Scientist: The target is the hydrogenase maturation factor HypA from Planctomycetia: MHELSIALAILDAASEEAARLDGARVLAIHLRFGPLSGVVEEALRSAFELAREGTPFGETSLVFEAVPLVAFCPSCDAERPVASIRHLRCAECGGPASHVVRGRELEVVALEVEP

The starting nanobody, numbered sequentially, is: QVQLQESGGGLVQPGGSLRLSCAASGRTSSTYPMSWFRQAPGKEREFVATAYKYTGKTFYADSVQGRFTVSRDNAKNTVYLQMNSLKPEDTAVYYCAIGLFAFDERFAEYWGQGTQVTVSS

Predicted complex (target, then binder):
Amino acid sequence: MHELSIALAILDAASEEAARLDGARVLAIHLRFGPLSGVVEEALRSAFELAREGTPFGETSLVFEAVPLVAFCPSCDAERPVASIRHLRCAECGGPASHVVRGRELEVVALEVEP
Amino acid sequence: QVQLQESGGGLVQPGGSLRLSCAASGRTSSTYPMSWFRQAPGKEREFVATAYKYTGKTFYADSVQGRFTVSRDNAKNTVYLQMNSLKPEDTAVYYCAIGLFAFDERFAEYWGQGTQVTVSS
């Protein structure tokens, strides 16, 4: 299951960082992701709840930061939101975008730990 | 800078076994999941197996499930791929990859140079 694989990776990251902080108790994990990452938020939340059972992260929350799909529009000479991952078209002018600038992210960006 | 060094490839007959190793060295912020991929001639690179550090769980592509075993030695930062009951279809260059989400090649941070596995009569 793709979402379970992601949840297990998140636990690897959290465990590594908690160890780096002398075993700090992790309260929340902040995940940044974009539309091209393949993440389905509701499915990942469910997979994480399952994966954390019986671990020191059993009460750790998962906080999502969605990143928009942004691509370069040569006609606008600017970075523009795009409407669909199927068609990279500028939301402002409708012209084709040349390359993705933002929207592929899948990264753990922060851990909240007990003081 | 992380370097990955695969070893253990070679020529083997159908039904035989090989054990691949991949050692990670250098500065890394990551002892994250270590994964194996392979690329046969004329085909796209495909996922083979991954080993998670914290939970100890392993995942396999359907085509190798039950025949291959991935394991890791965290003290040595080394992942192993035990390949049993090898078939001609397993002929490929095998690559080690490391990264938080390296079960998906789009997110692999570091790649090895690859080791050739050839299964033929």

All structures and binding outcomes here are computed, and none comes from an assay.

What does F107Y in the binder's CDR3 do?

Colleague: Predicted affinity is far lower. F107 rests against the target's S37 and L106, and the variant cannot be placed reliably on HypA. Tyrosine adds only a hydroxyl, and the contacts don't explain why that costs so much here. The starting design remains the running best.

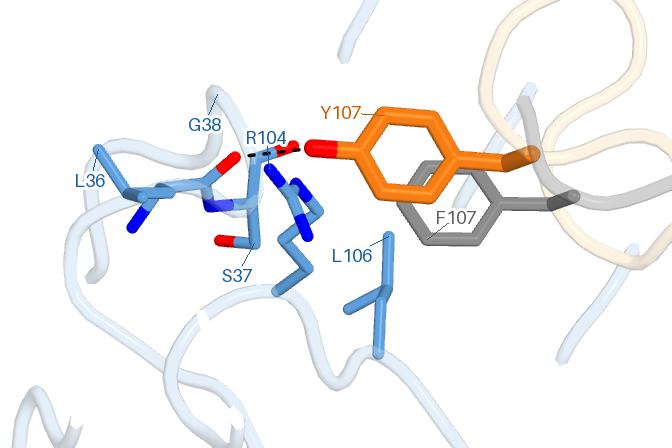
F107Y near target S37, R104 and L106, with the old side chain gray, the new one orange and the target blue. Each close-up shows one of several predicted models, with close polar atoms joined by dashes; the discussion ignores those that don't recur across predictions.

Scientist: How about K53G/T55S in CDR2?

Colleague: Predicted affinity is higher, so this becomes the running best. Position 53 gives up its salt bridge to target E16 but keeps its backbone hydrogen bond to D12, while S55 only grazes target L8 and D12. In the binder's CDR1, T31 now lies against D12 and bonds to its backbone, and P33 meets target A9. Smaller side chains may let the loops settle closer to the helix, though this step cannot separate the two substitutions.

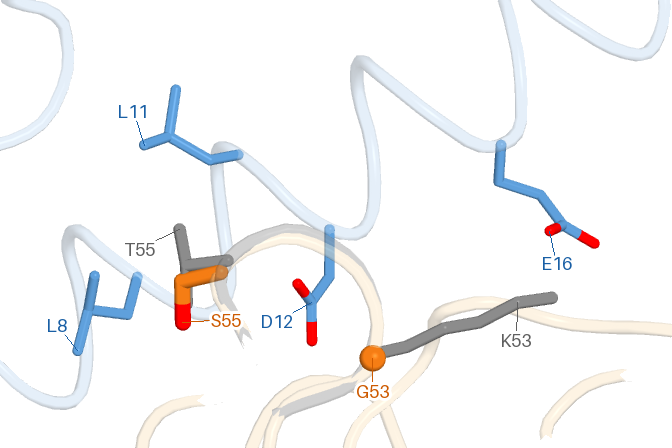
K53G/T55S beside target L8, L11, D12 and E16.

Scientist: And L100F in CDR3?

Colleague: That gives much lower predicted affinity, with no dependable model of the complex. L100 fits against the target's helical A9 and A13 and its strand residue V108. Phenylalanine is also hydrophobic, but its broad, rigid ring probably needs more room than that spot offers. Leucine stays.

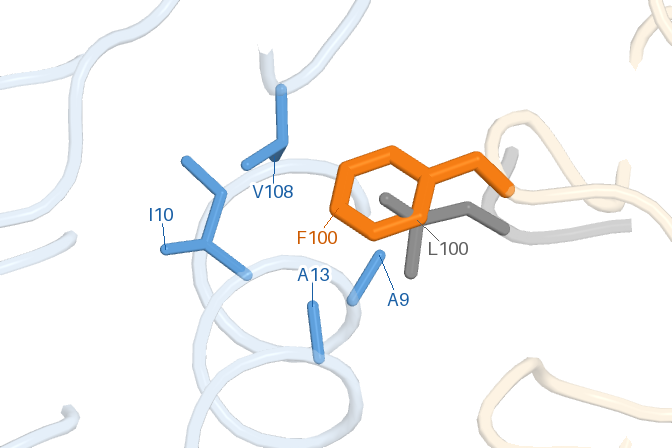
L100F laid onto the earlier pose, near target A9, A13 and V108.

Scientist: What happens with F103H in the same loop?

Colleague: Predicted affinity drops sharply, and the binding position becomes uncertain. F103 covers target S5 and I6 near the start of the helix. Histidine keeps a ring but brings polar nitrogens, which may be costly to bury against isoleucine. It is not carried forward.

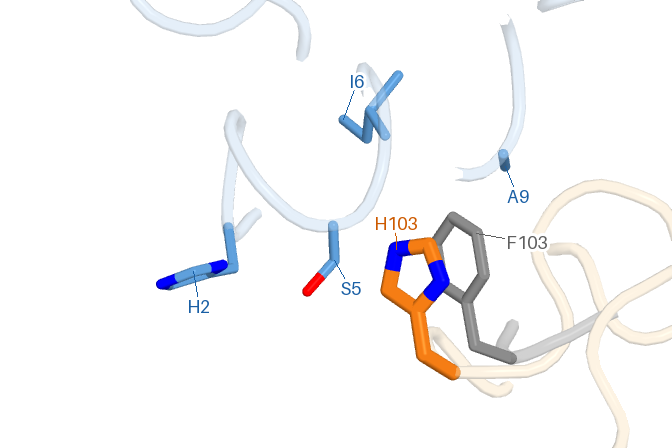
F103H with target H2, S5, I6 and A9.

Scientist: What does Y52R do in CDR2?

Colleague: It leaves predicted affinity far lower. Y52 lies along target S5, L8, A9 and D12 and hydrogen-bonds to the backbone of S5. Arginine could in principle pair with D12, but no convincing complex emerges. A flexible, charged chain is presumably a poor replacement for a flat ring that both covers and bonds to the helix, so tyrosine is kept.

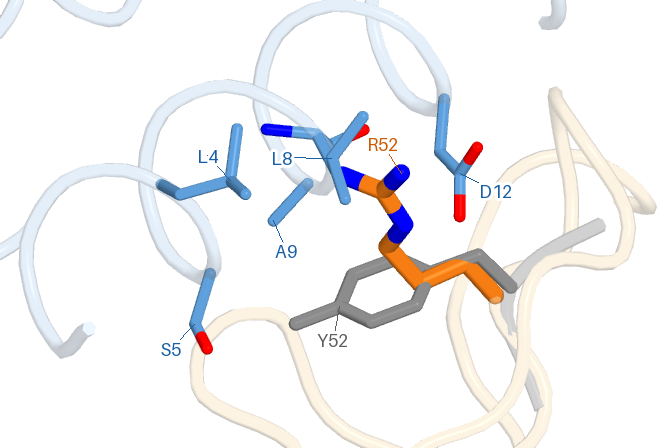
Y52R laid onto the earlier pose, along target S5, L8, A9 and D12.

Scientist: How does P33Y in CDR1 fare?

Colleague: Predicted affinity is much lower, and the variant has no reliable placement. P33 sits close against target A9 and D12. Proline is compact and restrains the backbone, so tyrosine could both crowd the helix and loosen the loop. The running best is unchanged.

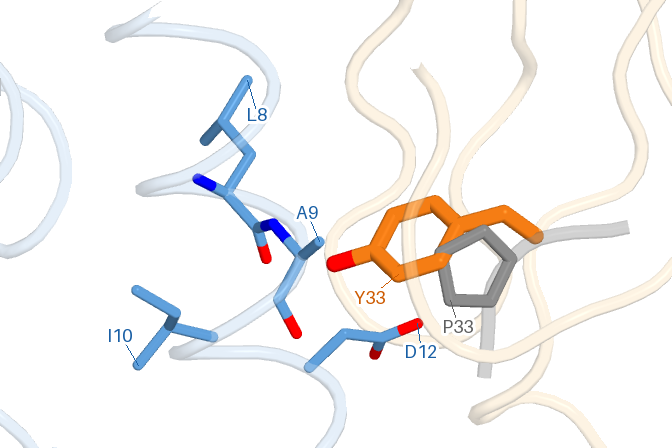
P33Y near target L8, A9, I10 and D12.

Scientist: And S29K, also in CDR1?

Colleague: Here predicted affinity is higher, and K29 joins the running best. Serine hardly reaches target E16, whereas the longer lysine lies against it. Meanwhile the binder's T31 loses its packing against target D12. A positive charge plausibly suits this acidic stretch of helix, although the model shows no salt bridge from K29.

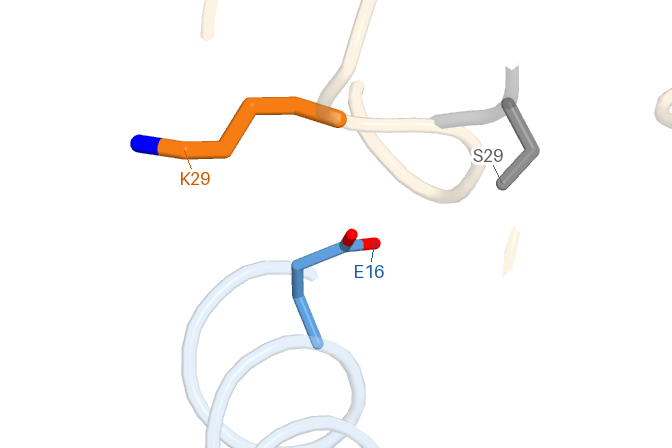
S29K beside target E16, with the old binder laid onto the new pose.

Scientist: What about G53Q/F59Y in CDR2?

Colleague: The pair has far lower predicted affinity and is set aside. G53 bonds through its backbone to target D12, and F59 covers target L4 and L8. With no trustworthy complex to inspect, I can only suggest that glutamine disturbs the loop's fit or that the new hydroxyl sits badly among leucines. Either substitution could be responsible.

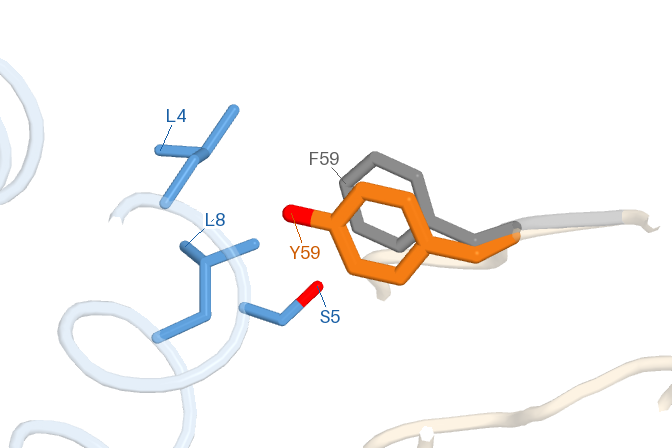
F59Y laid onto the earlier pose, near target L4, S5 and L8.

Scientist: What comes of G53A/Y54E?

Colleague: Much lower predicted affinity, with the binding position unresolved. Both original residues make backbone hydrogen bonds to target D12. Y54 also fills a site formed by the target's helical L11, D12 and S15 and its loop residues T55 and F57. Glutamate would put a negative charge beside D12 and remove hydrophobic cover, but alanine may contribute too. Neither is kept.

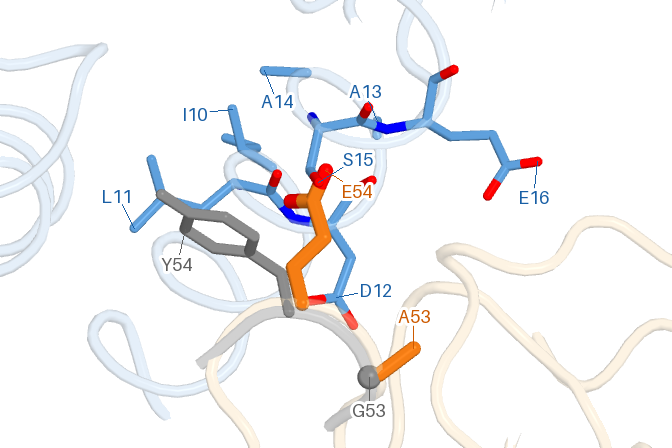
G53A/Y54E laid onto the earlier pose, near target L11, D12, S15 and E16.

Scientist: What does S55D do in that loop?

Colleague: Predicted affinity falls a long way, and no clear binding arrangement remains. The binder's S55 only brushes target L8 and D12, so there is little contact to lose. More likely aspartate introduces a penalty, with its charge repelled by D12 and poorly accommodated by leucine. Serine stays.

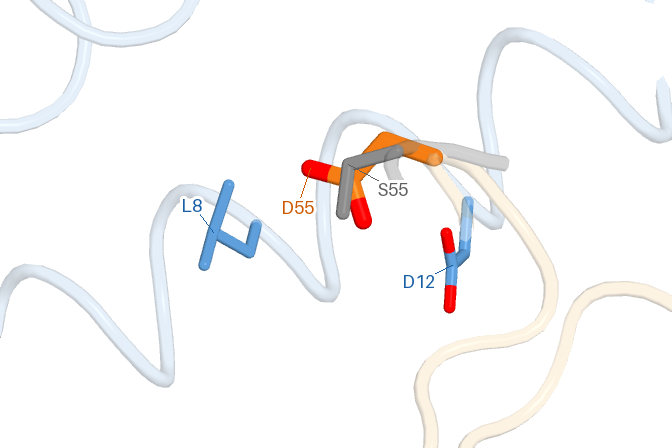
S55D laid onto the earlier pose, beside target L8 and D12.

Scientist: And Y54I?

Colleague: Predicted affinity is far lower, so Y54 is retained. The model cannot settle on a placement for this variant. Isoleucine is hydrophobic, which should suit target L11 and F57, but it branches right next to the backbone. That shape may fit the site poorly or disturb the backbone bond to target D12.

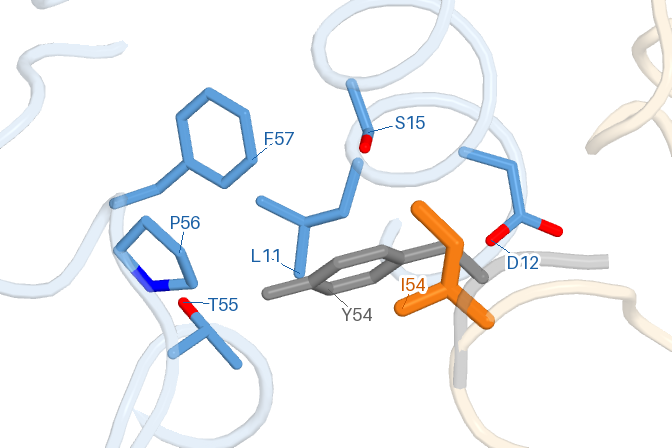
Y54I among target L11, D12, S15, T55 and F57.

Scientist: What does F107Y do on the present running best?

Colleague: This time predicted affinity is higher, and the substitution is carried forward. In this design F107 contacts target L106 but no longer S37. Tyrosine keeps the L106 contact and adds a hydrogen bond to the backbone of target R104, which plausibly explains the gain. The binder has acquired K53G/T55S and S29K since the first step, and they may have shifted it enough for the hydroxyl to find a partner.

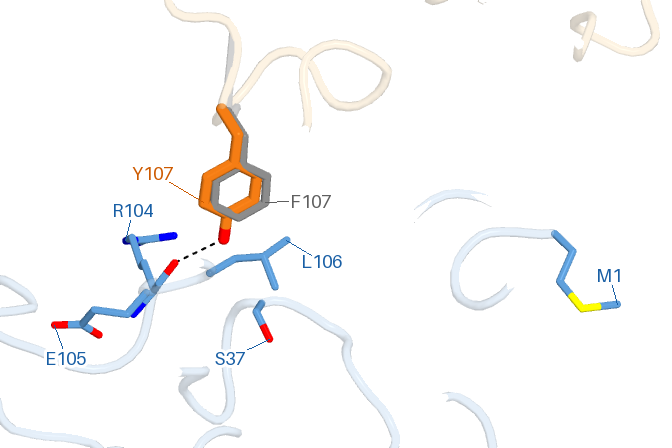
F107Y near target S37, R104, E105 and L106.

Scientist: How about T31S/Y54L, across CDR1 and CDR2?

Colleague: Predicted affinity is about the same, so the running best holds. S31 loses threonine's bond to the target's D12 backbone, but contacts S15 and E16 and gains a further hydrogen bond to E16. L54 retains contact with target L11, S15, T55 and F57 and keeps the backbone bond to D12, while no longer packing against it. The binder's F101 also reaches target I10.

Gains and losses could cancel. Still, at least alongside S31, position 54 need not be aromatic, and leucine's more distant branch point may fit where isoleucine's does not.

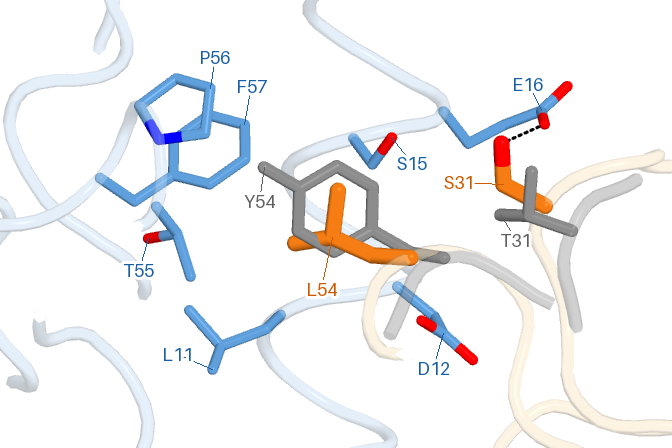
T31S/Y54L with target L11, D12, S15, E16, T55 and F57.

Scientist: What is the effect of F101W in CDR3?

Colleague: Predicted affinity is lower. F101 lies between the target's helix, at I6 and A9, and its strand, at L106 and E107. Tryptophan trades the E107 contact for I10 and hydrogen-bonds to the L106 backbone. Elsewhere, however, the binder's F59 loses target L4, its L100 loses V108, and its F103 loses I6. The larger ring seems to gain locally while prying other contacts apart, and phenylalanine is kept.

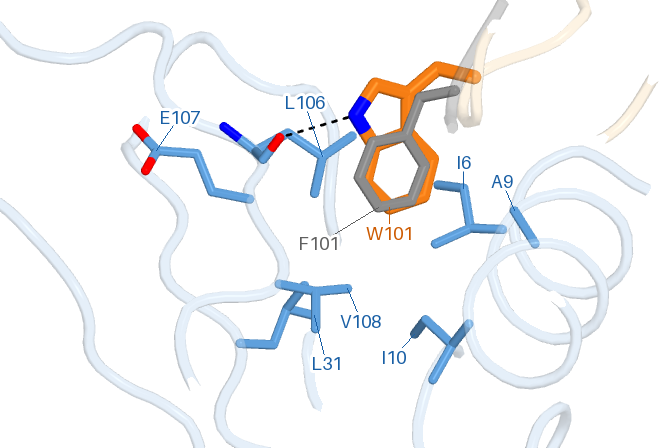
F101W among target I6, A9, I10, L106, E107 and V108.

Scientist: And T31I/D104S, in CDR1 and CDR3?

Colleague: Together they give far lower predicted affinity and no credible placement. T31 hydrogen-bonds to the target's D12 backbone and, through its own backbone, to E16. The binder's D104 only skims target H2. Losing the hydroxyl at 31, which serine preserves, is a plausible cause, but D104S could also alter the shape of CDR3. Both are left out.

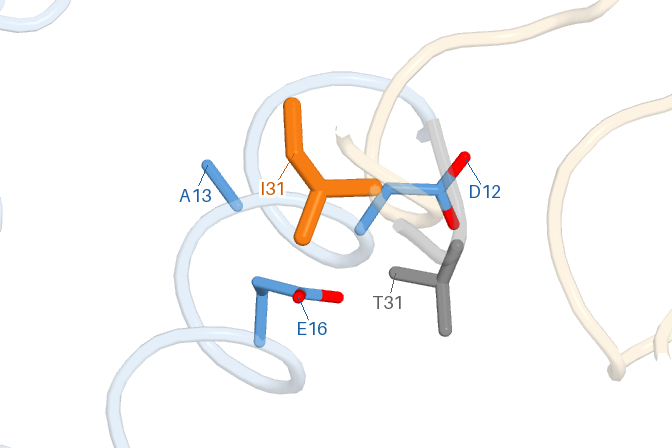
T31I laid onto the earlier pose, near target D12, A13 and E16.

Scientist: How does F103V compare with the running best?

Colleague: It leaves predicted affinity essentially unchanged and is not adopted. Valine keeps the contact with target S5 but loses I6. Possibly in compensation, the binder's F101 reaches target I10 and L31, and its D104 meets target M1. Given the earlier histidine result, nonpolar character may matter more here than a ring, though the backgrounds differ.

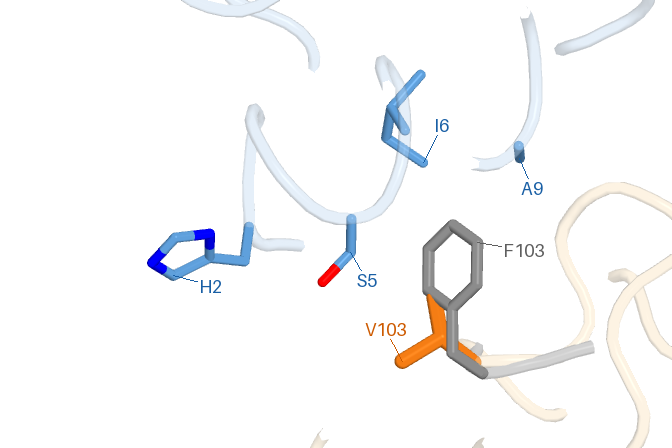
F103V with target H2, S5, I6 and A9.

Scientist: What about S55T, restoring the original CDR2 residue?

Colleague: Predicted affinity hardly moves, so S55 stays. Threonine's extra methyl restores fuller contact with target L8, without evident benefit. Either small, neutral residue seems acceptable. That hints that K53G drove the earlier gain from K53G/T55S, although the binder has changed since then.

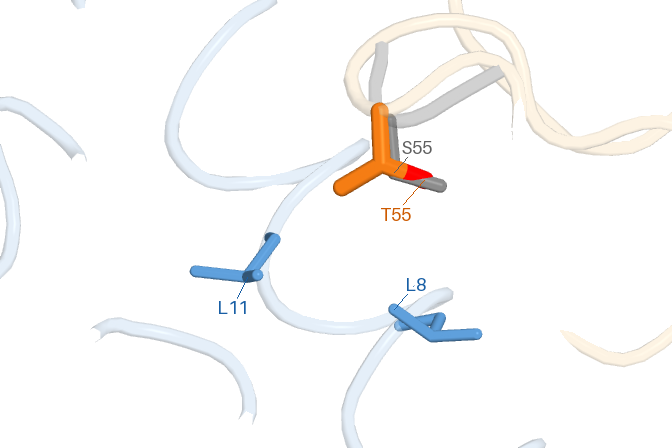
S55T beside target L8 and L11.

Scientist: And K57A in the binder's CDR2?

Colleague: There is no real change in predicted affinity, and the running best keeps lysine. K57 leans on target L8, which alanine scarcely reaches. That contact appears dispensable, perhaps because the binder's Y52 and F59 already cover the same leucine.

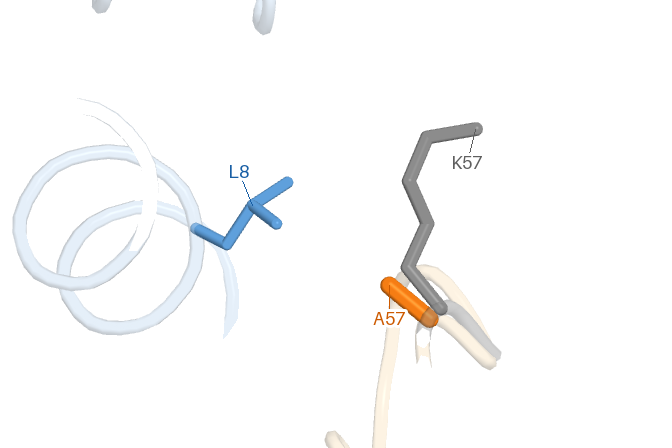
K57A beside target L8.

Scientist: What does G53F do?

Colleague: Predicted affinity is much lower, the complex is no longer modelled with confidence, and glycine stays. G53 holds target D12 through a backbone hydrogen bond, and a rigid ring may obstruct that close approach. Size alone is an incomplete explanation, because the starting design accommodates lysine here. Lysine, though, is flexible and has target E16 as a charged partner.

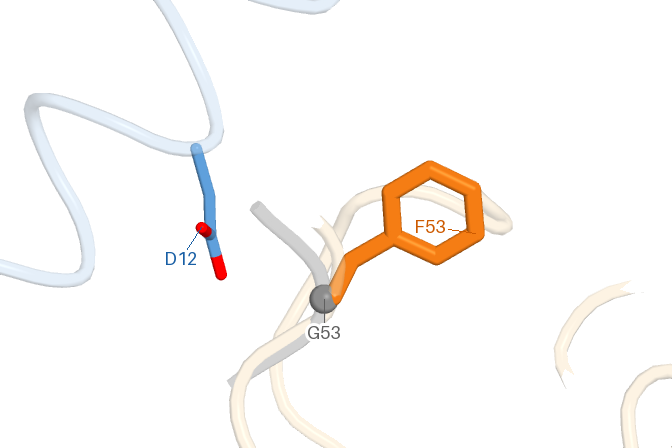
G53F laid onto the earlier pose, beside target D12.

Scientist: Which design is best overall?

Colleague: The one carrying S29K/K53G/T55S/F107Y. Its predicted affinity is far higher than the starting design's, and its interface is modelled with confidence.

Its sequence is: QVQLQESGGGLVQPGGSLRLSCAASGRTKSTYPMSWFRQAPGKEREFVATAYGYSGKTFYADSVQGRFTVSRDNAKNTVYLQMNSLKPEDTAVYYCAIGLFAFDERYAEYWGQGTQVTVSS

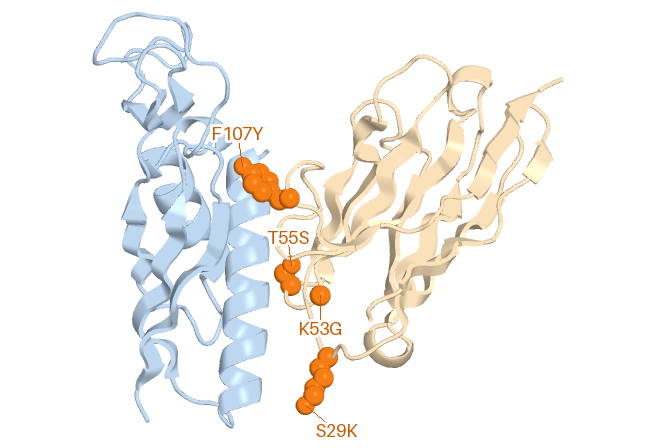
The final complex, with the target pale blue, the binder pale orange and the side chains that differ from the start as orange spheres.

Scientist: What does this target want from a binder?

Colleague: The predictions favor a close fit along HypA's first helix, with hydrogen bonds around D12 and E16 and hydrophobic cover extending onto the neighboring strand.

In the binder's CDR1 and CDR2, that means a small hydroxyl-bearing residue at 31, proline at 33, tyrosine at 52 and glycine at 53. Position 54 suits tyrosine, or leucine alongside S31, while F59 covers the target's L4 and L8. Lysine is favored at 29, although its contact with target E16 is not consistently modelled. Position 55 accepts serine or threonine, and 57 tolerates alanine.

In CDR3, the predictions favor leucine at 100, phenylalanine at 101 and a nonpolar residue at 103. The binder's R106 bonds to the backbone of target L36 and S37 in both the starting and final designs, but is never varied. Tyrosine at 107 helps where it can reach the target's R104 backbone, a benefit that depends on the rest of the binder.

They disfavor added bulk at binder positions 33, 53, 100 and 101, arginine at 52, isoleucine at 54, histidine at 103, and a new negative charge near target D12.